Researcher: The target is a lipoprotein from Enterobacterales: MLKKIVLATSLFFITTSTFAFSLAEKEKHQKIETEVAAQVEFVNKICGSKIQASFDWATFSKEQLEIIGIDGYSNEMLKGITKVCERSELAKQSVSEKIKNITYSYAQPRAIELKEGTLYLGIDFDAANDAKAVEEYLLNNL

The starting antibody Fv, numbered sequentially along each chain, is: VH: QITLKESGPTLVKPTQTLTLTCTVSGFSLSFYRVHWIRQPPGKALEWLGVIFISGSQYYNAAFMSRLTITKDNSKNQVVLTMNNMDPVDTATYYCARLPPGSSDDTYWGQGTLVTVSS VL: DIQMTQSPSSLSASVGDRVTITCKASQDSYGQLAWYQQKPGKAPKLLIYDLYKRHTGVPDRFSGSGYGTDFTFTISSLQPEDIATYFCQQYGDSYQTFGQGTKLEIK

In silico complex, binder last:
């Protein structure tokens, strides 16, 4: 369960808040995580990798969780990784060696960053060509 | 329930401007793109364009010189404007939510037939 | 623009037959391809998305596959209610392209 500390600088107070997700939200999280995990296993098979994916759920609004097919957008980005692995054995080896985790978040604009074995994928539901963007990032940064 | 419904004139004279309105229900234009597609009688679907969540628009190159898509999130409306209509533009016009997304993110309107003739 | 070439343009088959329809893209779409069924006077209905995933409620006899730019839609055992026109659609970028359609009739 995520806890978030909110600092209200205009009041010069540090406020601590605890975020708890409802049962319905947790069920939705689990459904999305299950769908994405299945696609990650496909990526792992193609790339010879052992990637594990997780979500920073606190970055997504309740409305986004209820309304948007977050799993679909998440899976679109994974297609970029698969494409890199299909390019060459060297690229495939780089993916398997350098990417150990994926962390999804909501971001505007879309954000892609590989740092310390974790590929951070900030989803922007208004951005086009997610798979291509991930492929291009990895080809330039692996 | 999620719906999209096209409305506007069913008969337009050559050279006139067509304006069609897509009224959406059950979802917010702040979270979803809306596409316009047309189908001439007995022919293939032709994608016309899309308006993104931010209001950015992308158009089929064949139509972009005479096509404008706008929206009003507060009215749940997406508007297609197509200038200089010609009899070859006679078609059923659809608005739709299309992939990507989960399988439950795809919905089409019922379509509206627009006839362009003298 | 990605061009989609769909074949055949029409097809006649018997109930129980295996039916295959193909689409060829001019460029790689990252596997972002859908198949639609359209009955006369109706809007298209999504059957398959992401090459092979069935839309909710779509029977098992409908399947999709493909690699690179060559994509295949299959009805494993044709049923009377499958009379329709079928379209492929690519959505691998901000622009969308539909195949020309395949009219399927039952003998």
């Amino acid at each position: 369960m995520l806890k978030k500390i909110v600092l209200a600088t205009s009041l010069f107070f540090i406020t601590t808040s605890t975020f708890a997700f409802s049962l319905a939200e947790k069920e939705k999280h689990q459904k999305i995580e299950t769908e994405v995990a299945a696609q990650v296993e496909f990526v792992n098979k193609i790339c010879g990798s052992k990637i594990q994916a997780s979500f920073d759920w606190a970055t997504f609004s309740k409305e986004q969780l209820e309304i948007i097919g977050i799993d679909g957008y998440s899976n679109e980005m994974l297609k970029g990784i698969t494409k890199v692995c299909e390019r060459s054995e060297l690229a495939k080896q780089s993916v398997s060696e350098k990417i150990k985790n994926i962390t999804y978040s909501y971001a505007q604009p879309r954000a892609i960053e590989l740092k310390e074995g974790t590929l951070y994928l900030g989803i922007d539901f208004d951005a086009a060509n997610d798979a291509k963007a991930v492929e291009e990032y990895l080809l330039n940064n692996l | 329930q999620i719906t999209l419904k096209e409305s506007g004139p069913t008969l337009v004279k050559p050279t006139q401007t067509l304006t069609l309105t897509c009224t959406v229900s059950g979802f917010s234009l702040s979270f979803y793109r809306v596409h316009w597609i047309r189908q001439p009688p007995g022919k293939a679907l032709e994608w016309l364009g899309v308006i993104f969540i931010s209001g950015s628009q992308y158009y089929n190159a064949a139509f972009m010189s005479r096509l404008t898509i706008t929206k009003d999130n507060s009215k749940n409306q997406v508007v297609l404007t197509m200038n200089n209509m010609d009899p070859v533009d006679t078609a059923t016009y659809y608005c739709a939510r299309l992939p990507p997304g989960s399988s439950d993110d795809t919905y089409w309107g019922q379509g509206t037939l627009v006839t362009v003739s003298s | 623009d990605i061009q989609m070439t769909q074949s055949p343009s029409s097809l006649s088959a018997s109930v129980g037959d295996r039916v295959t329809i193909t689409c060829k893209a001019s460029q790689d779409s990252y596997g972002q391809l859908a198949w639609y069924q359209q009955k006369p006077g109706k809007a298209p209905k999504l059957l398959i998305y992401d090459l092979y995933k069935r839309h909710t409620g779509v029977p098992d006899r409908f399947s999709g596959s493909g690699y690179g730019t060559d994509f295949t839609f299959t009805i494993s055992s044709l049923q009377p209610e499958d009379i329709a026109t079928y379209f492929c659609q690519q959505y691998g970028d901000s622009y969308q392209t539909f195949g020309q359609g395949t009219k399927l009739e039952i003998k």

All structures and outcomes here come from computational prediction, with nothing measured in a lab.

What happens with VH Phe31Tyr/Arg33Ile and VL Tyr30Leu/Tyr91Arg?

Modeller: Predicted binding is much weaker. In the parent, VH Phe31 rests against target Ile67 and Ile68, VH Arg33 hydrogen-bonds to the target backbone at Phe125 and Ala127, and VL Tyr30 bonds to target Glu135. Isoleucine and leucine cannot make those side-chain bonds, a plausible cost, but the mutant has no reliable pose to inspect.

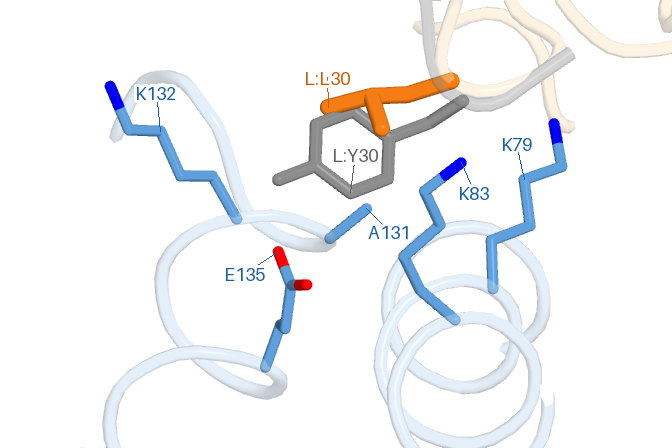
VL Tyr30Leu overlaid on the parent's pose near target Lys83, Lys132 and Glu135, with the old side chain gray, the new one orange and target residues blue. Dashes in these pictures mark polar contacts in a single prediction; the discussion ignores those that don't recur across predictions.

Researcher: What about VH Phe31Leu/Phe52His with VL Asp28Glu?

Modeller: These are predicted to impair binding severely. The parent's VH Phe52, in CDR-H2, lies against target Asp126 and Ala128, while VL Asp28 forms a salt bridge with target Lys83. Replacing two phenylalanines may reduce packing, though the new contacts are uncertain.

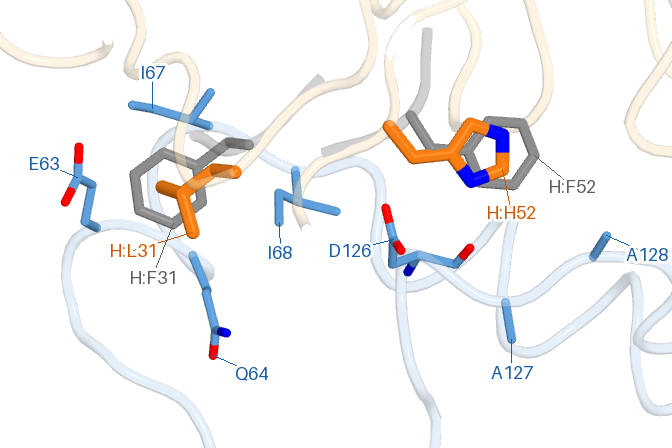
VH Phe31Leu/Phe52His with target Ile67, Ile68, Asp126 and Ala128.

Researcher: And VH Asp105Leu with VL Tyr30Arg/Lys53Asn/Ser94Gly?

Modeller: The set is predicted to destabilize the complex greatly, leaving no dependable pose. Leucine cannot reproduce VH Asp105's hydrogen bond to the backbone of target Gly69. Arginine at VL 30 would also bring positive charge to where tyrosine meets target Lys83 and Lys132.

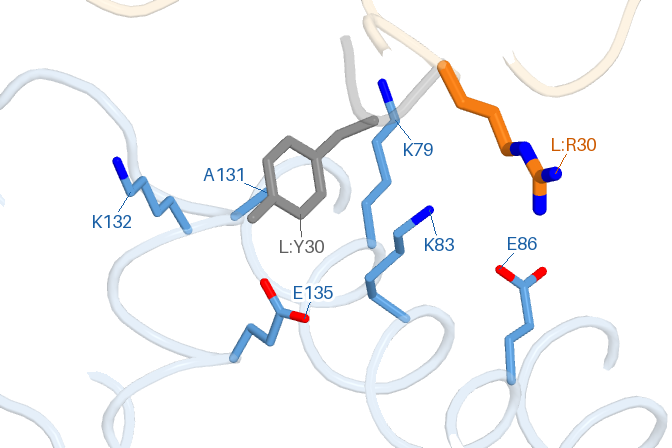
VL Tyr30Arg overlaid on the parent's pose near target Lys79, Lys83, Lys132 and Glu135.

Researcher: How does VH Ser56Lys/Gly101Phe with VL Gly92Asp fare?

Modeller: Predicted binding is much stronger, and this mutant becomes the parent. VH Ser56 has no steady partner, whereas the longer lysine reaches the backbone of target Asp126. Nearby, VH Tyr58 gains packing against target Ala128. VH Phe101 only grazes target Gly72, and VL Asp92 target Asn129, much as the glycines do. These modest differences don't fully explain the gain, and no single mutation can take the credit.

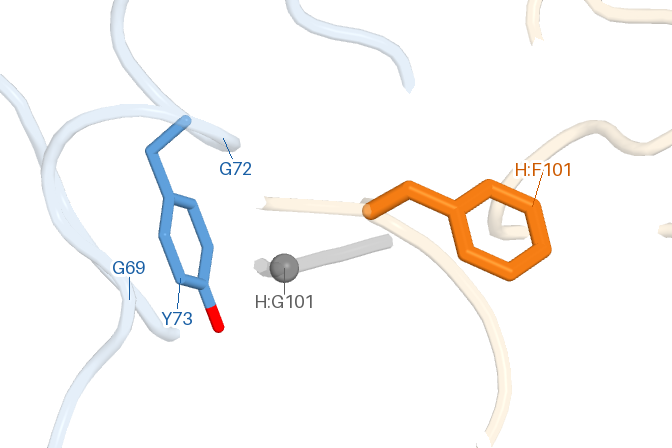
VH Gly101Phe with target Gly69, Gly72 and Tyr73.

Researcher: What do VH Tyr32Lys/Phe52Asn/Ser102Asn and VL Gln32Tyr do to that parent?

Modeller: They are predicted to impair binding sharply. VH Tyr32 packs against target Ile67 and bonds to its backbone, but lysine hardly reaches it. VH Asn52 gains a bond to the backbone of target Asp126 while giving up target Ala128. The pose shifts, and VH Arg33 and Lys56 lose hydrogen bonding, which may outweigh the new packing around target Gly72.

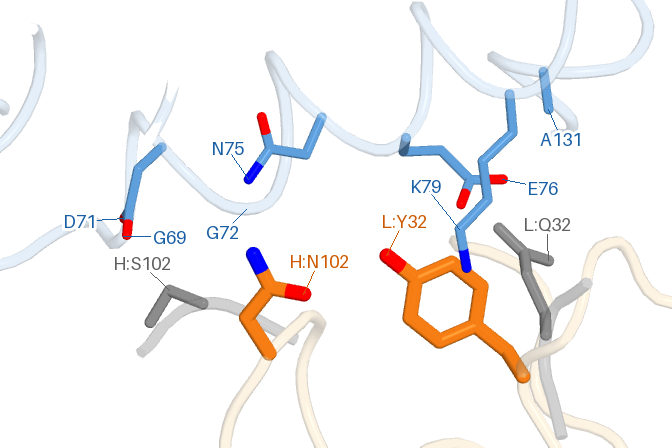
VL Gln32Tyr and VH Ser102Asn with target Asp71, Gly72, Glu76 and Lys79.

Researcher: And VH Phe52Leu/Pro100Thr/Phe101Tyr with VL Gln32Lys?

Modeller: This combination is predicted to improve binding and is carried forward as the parent. In CDR-H3, where phenylalanine makes only glancing contact, VH Tyr101 packs against target Tyr73, Glu76 and Asp130 and bonds to the target backbone at Asn129 and Asp130. VL Lys32 adds a salt bridge to target Glu76, despite lying near target Lys79. VH Leu52 still meets target Asp126, and VH Thr100 stays peripheral.

The new hydroxyl and positive charge plausibly suit this polar, acidic patch, although neither is tested alone. The pose also shifts, and VH Lys56 loses its hydrogen bond.

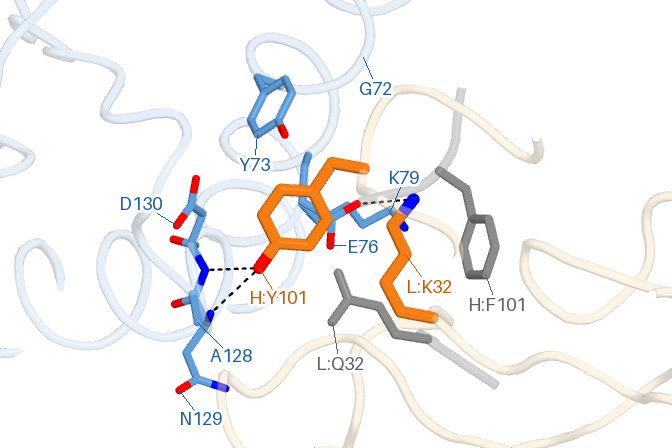
VH Phe101Tyr and VL Gln32Lys, with the old binder overlaid on the new pose, near target Tyr73, Glu76, Lys79, Asn129 and Asp130.

Researcher: What comes of VH Phe31Trp/Tyr101His with VL Asp28Gln?

Modeller: Predicted binding is far weaker. VH Trp31 and His101 both keep their packing and make hydrogen bonds, so their contacts offer little explanation. Neutral VL Gln28, however, loses the salt bridge to target Lys83, and VL Tyr30 and Asp92 lose some hydrogen bonding. A loosened VL may be the cause.

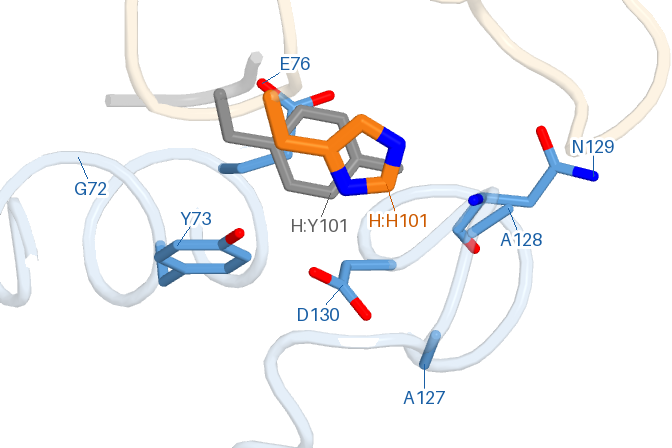
VH Tyr101His with target Tyr73, Glu76, Asn129 and Asp130.

Researcher: How about VH Phe31Ser/Leu52Phe and VL Asp92Tyr/Asp93Ser?

Modeller: They are predicted to destabilize the complex substantially. VH Phe31 spans target Glu63, Gln64, Ile67 and Ile68; the small serine bonds to Glu63 but packs only against Ile67. VH Phe52 meets target Asp126 as leucine does. In CDR-L3, VL Tyr92 trades aspartate's bonds with target Asn129 for packing and backbone bonds at Asn129 and Lys132. Lost coverage at VH 31 is one plausible cost.

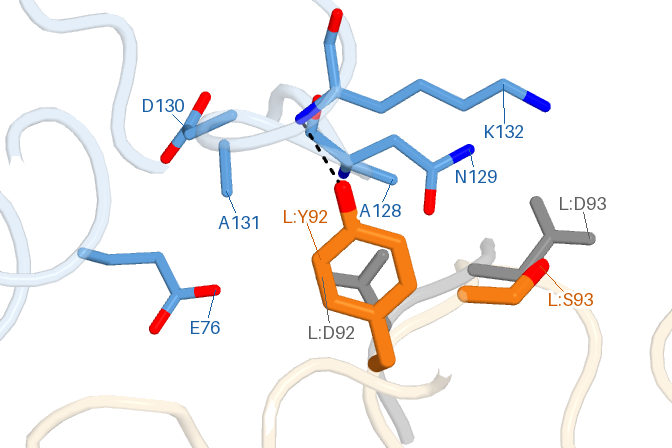
VL Asp92Tyr/Asp93Ser with target Ala128, Asn129 and Lys132.

Researcher: What is the effect of VH Ile53Phe/Ser102Asp with VL Tyr30Asn?

Modeller: Binding is predicted to be much weaker, and the mutant cannot be placed reliably. Asparagine is probably too short to copy VL Tyr30's reach across target Lys83, Ala131 and Lys132 to Glu135. The other mutations add bulk beside target Asp126 and charge where VH Ser102 meets target Gly69 and Tyr73.

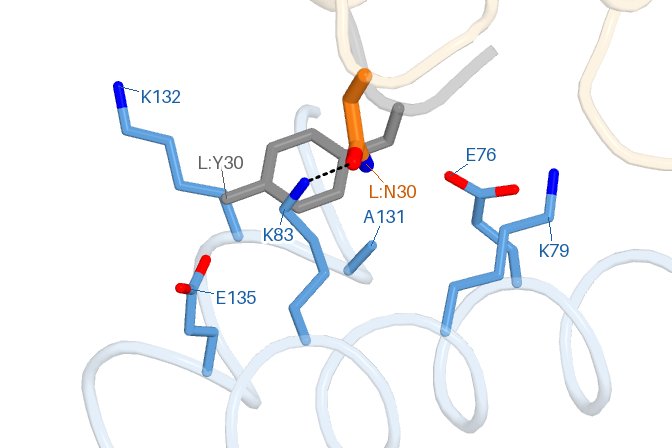
VL Tyr30Asn with target Lys83, Ala131, Lys132 and Glu135.

Researcher: And VH Ser54Thr/Tyr101Leu with VL Asp28Asn?

Modeller: This mutant is predicted to impair binding greatly. VH Thr54 preserves serine's bonds to target Asp126. VH Leu101 still packs against target Tyr73 and Glu76 but has no hydroxyl for the target backbone, and VL Asn28 lets go of target Lys83. Either polar loss could matter.

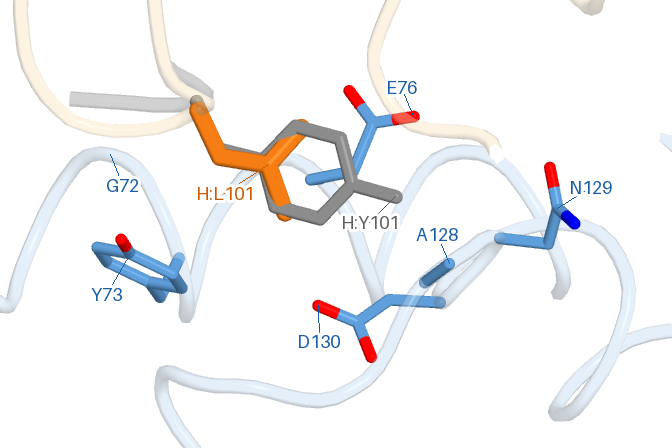
VH Tyr101Leu with target Tyr73, Glu76, Asn129 and Asp130.

Researcher: What does VH Phe31Asp/Ser54Leu/Tyr101Arg do?

Modeller: It is predicted to destabilize the complex severely. With no trustworthy pose, the reasons are inferences from the parent: aspartate puts charge beside target Ile67 and Ile68, leucine removes the hydroxyl that bonds to target Asp126, and arginine replaces a well-packed ring.

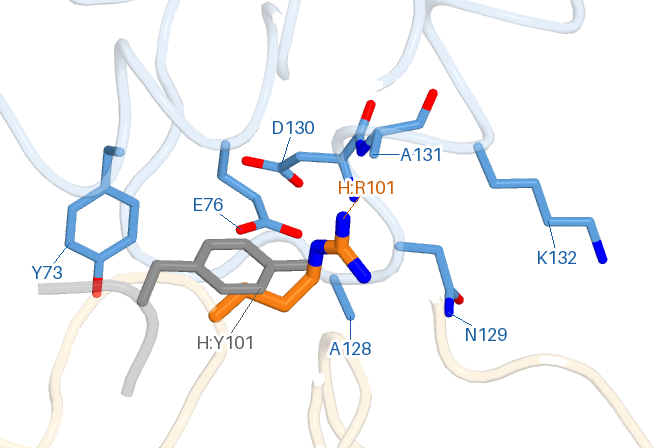
VH Tyr101Arg overlaid on the parent's pose near target Tyr73, Glu76, Asn129 and Asp130.

Researcher: And VH Phe31Glu/Ile53Leu/Thr100Asp?

Modeller: Predicted binding is far weaker. Of phenylalanine's contacts, VH Glu31 retains only target Ile67. VH Leu53 leaves target Asp126 for Ile68, and VH Asp100 loses threonine's faint contact with target Tyr73. VH Ser54 and Tyr101 also lose some hydrogen bonding, suggesting a disturbance across the VH loops.

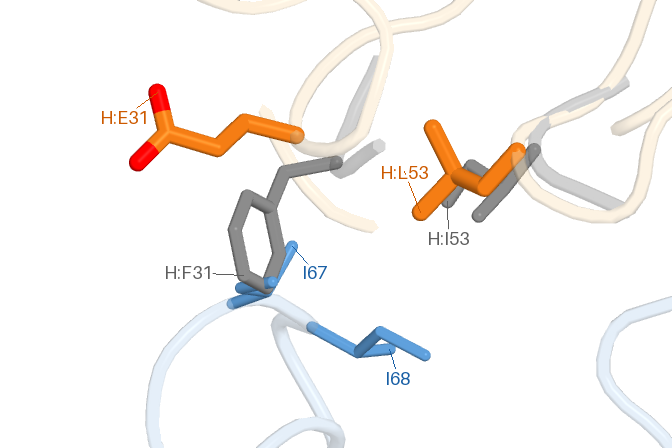
VH Phe31Glu/Ile53Leu, with the old binder overlaid on the new pose, near target Ile67 and Ile68.

Researcher: How does VL Tyr30Asp/Lys32Glu/Asp93Ser compare?

Modeller: Predicted binding is weaker. Salt bridges form from VL Asp30 to target Lys83 and from VL Glu32 to target Lys79. But tyrosine's contacts with target Lys132 and Glu135 vanish, and target Glu76 now faces a like charge instead of lysine. The new charge pairs apparently fail to repay those losses.

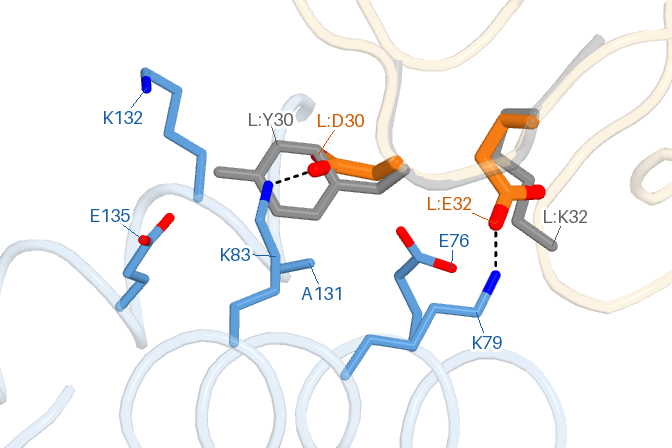
VL Tyr30Asp/Lys32Glu with target Glu76, Lys79, Lys83 and Glu135.

Researcher: What if VL Tyr30Asp/Lys32Glu comes with VH Ile53Leu/Ser54Gly?

Modeller: Together they are predicted to impair binding heavily. The VL trade is similar, but VH Leu53 also loses packing against target Asp126, and VH Gly54 loses the side-chain bond to it, leaving only their backbone bonds. VH Tyr101's hydrogen bonds disappear too. The larger setback suggests that these CDR-H2 side chains help seat the antibody.

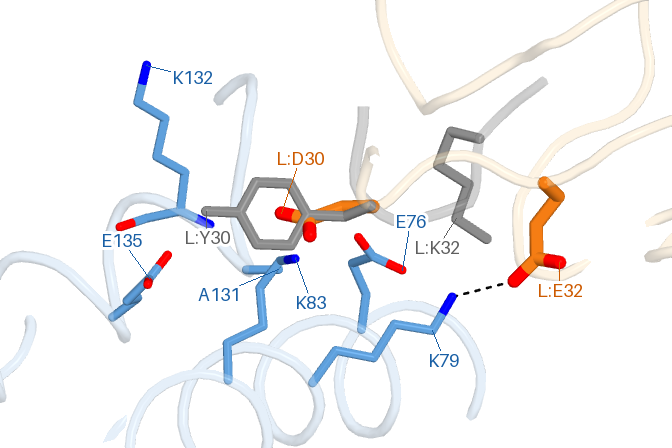
VL Tyr30Asp/Lys32Glu with target Glu76, Lys79, Lys83 and Lys132.

Researcher: What about VH Tyr101Trp with VL Lys32Gln/Asp92Gly?

Modeller: The mutations are predicted to destabilize the complex greatly. VH Trp101 keeps packing against target Tyr73 and Glu76 but lacks tyrosine's bonds to the target backbone. VL Gln32 gives up the salt bridge to target Glu76, and VL Gly92 holds target Asn129 only backbone to backbone. A larger ring seems no substitute for those polar contacts.

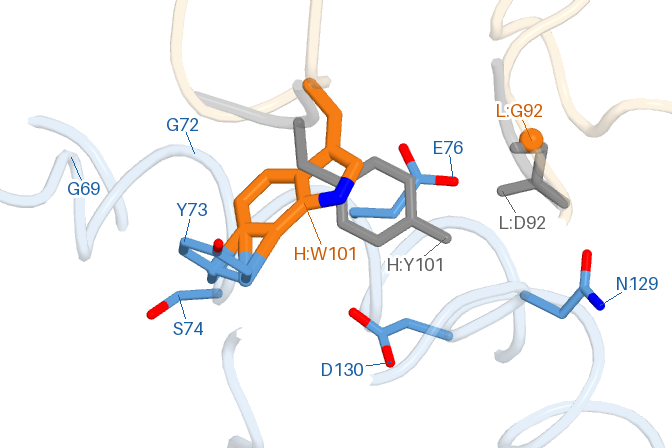
VH Tyr101Trp and VL Asp92Gly with target Tyr73, Glu76, Asn129 and Asp130.

Researcher: And VH Leu52Asp/Tyr101Leu/Ser102Arg?

Modeller: Predicted binding is much weaker, with no settled pose. VH Asp52 could repel target Asp126, VH Leu101 cannot supply tyrosine's hydrogen bonds, and VH Arg102 may crowd the spot where serine fits against target Gly69 and Tyr73.

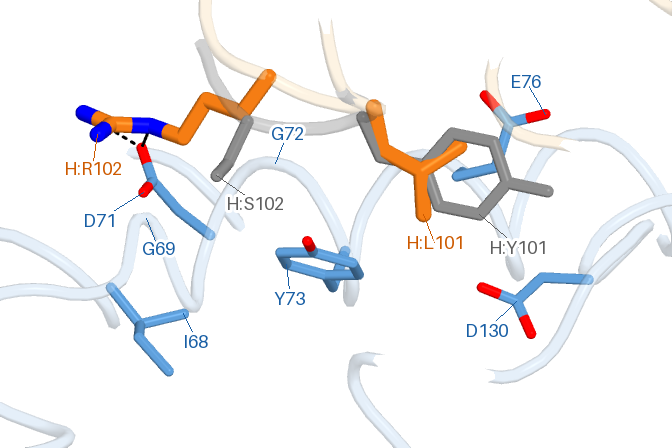
VH Tyr101Leu/Ser102Arg with target Gly69, Tyr73, Glu76 and Asp130.

Researcher: How does VH Phe31Arg/Ile53Leu with VL Tyr30Asp/Lys32Glu fare?

Modeller: It is predicted to impair binding severely, and its contacts cannot be assigned with confidence. Charged residues replace the rings that cover target Ile67 and Ile68 on the VH side and target Ala131 and Lys132 on the VL side. Losing both, along with the salt bridge to target Glu76, may leave too little to hold the pose.

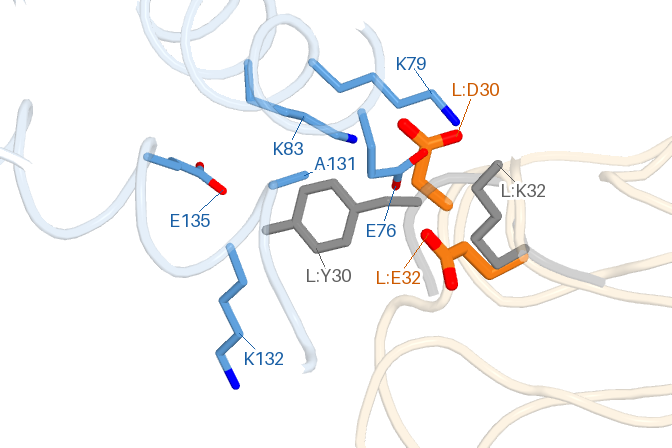
VL Tyr30Asp/Lys32Glu overlaid on the parent's pose near target Glu76, Lys79, Lys83 and Glu135.

Researcher: Which design is best overall?

Modeller: The one carrying VH Phe52Leu/Ser56Lys/Pro100Thr/Gly101Tyr and VL Gln32Lys/Gly92Asp. Its predicted binding is much stronger than the starting design's, and its interface is modelled with confidence. Its sequence is: VH: QITLKESGPTLVKPTQTLTLTCTVSGFSLSFYRVHWIRQPPGKALEWLGVILISGKQYYNAAFMSRLTITKDNSKNQVVLTMNNMDPVDTATYYCARLPTYSSDDTYWGQGTLVTVSS VL: DIQMTQSPSSLSASVGDRVTITCKASQDSYGKLAWYQQKPGKAPKLLIYDLYKRHTGVPDRFSGSGYGTDFTFTISSLQPEDIATYFCQQYDDSYQTFGQGTKLEIK

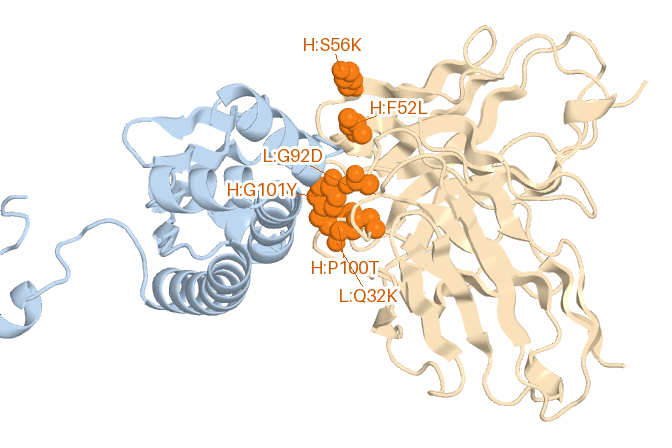
The whole final complex, with the target pale blue, the binder pale orange and side chains that differ from the start as orange spheres.

Researcher: What does this target want from a binder?

Modeller: Every mutant combines several mutations, so preferences at single positions are inferred. The predictions favor aromatic side chains at three sites: VH Phe31 over target Ile67 and Ile68, VL Tyr30 along target Lys83 and Lys132 with a bond to Glu135, and VH Tyr101 against target Tyr73 and Glu76 with bonds to the backbone of Asn129 and Asp130.

Around target Asp126, they favor nonpolar packing at VH 52 and 53 and a small hydroxyl side chain at VH 54, with VH Arg33 bonding to the neighbouring backbone. They also favor VL Asp28 paired with target Lys83, VL Lys32 with target Glu76, and VL Asp92 with target Asn129.

They disfavor small or charged replacements for the rings at VH 31 and VL 30, purely hydrophobic contact at VH 101, and neutralizing VL 28. New salt bridges appear to be a poor trade when they cost existing packing and hydrogen bonds.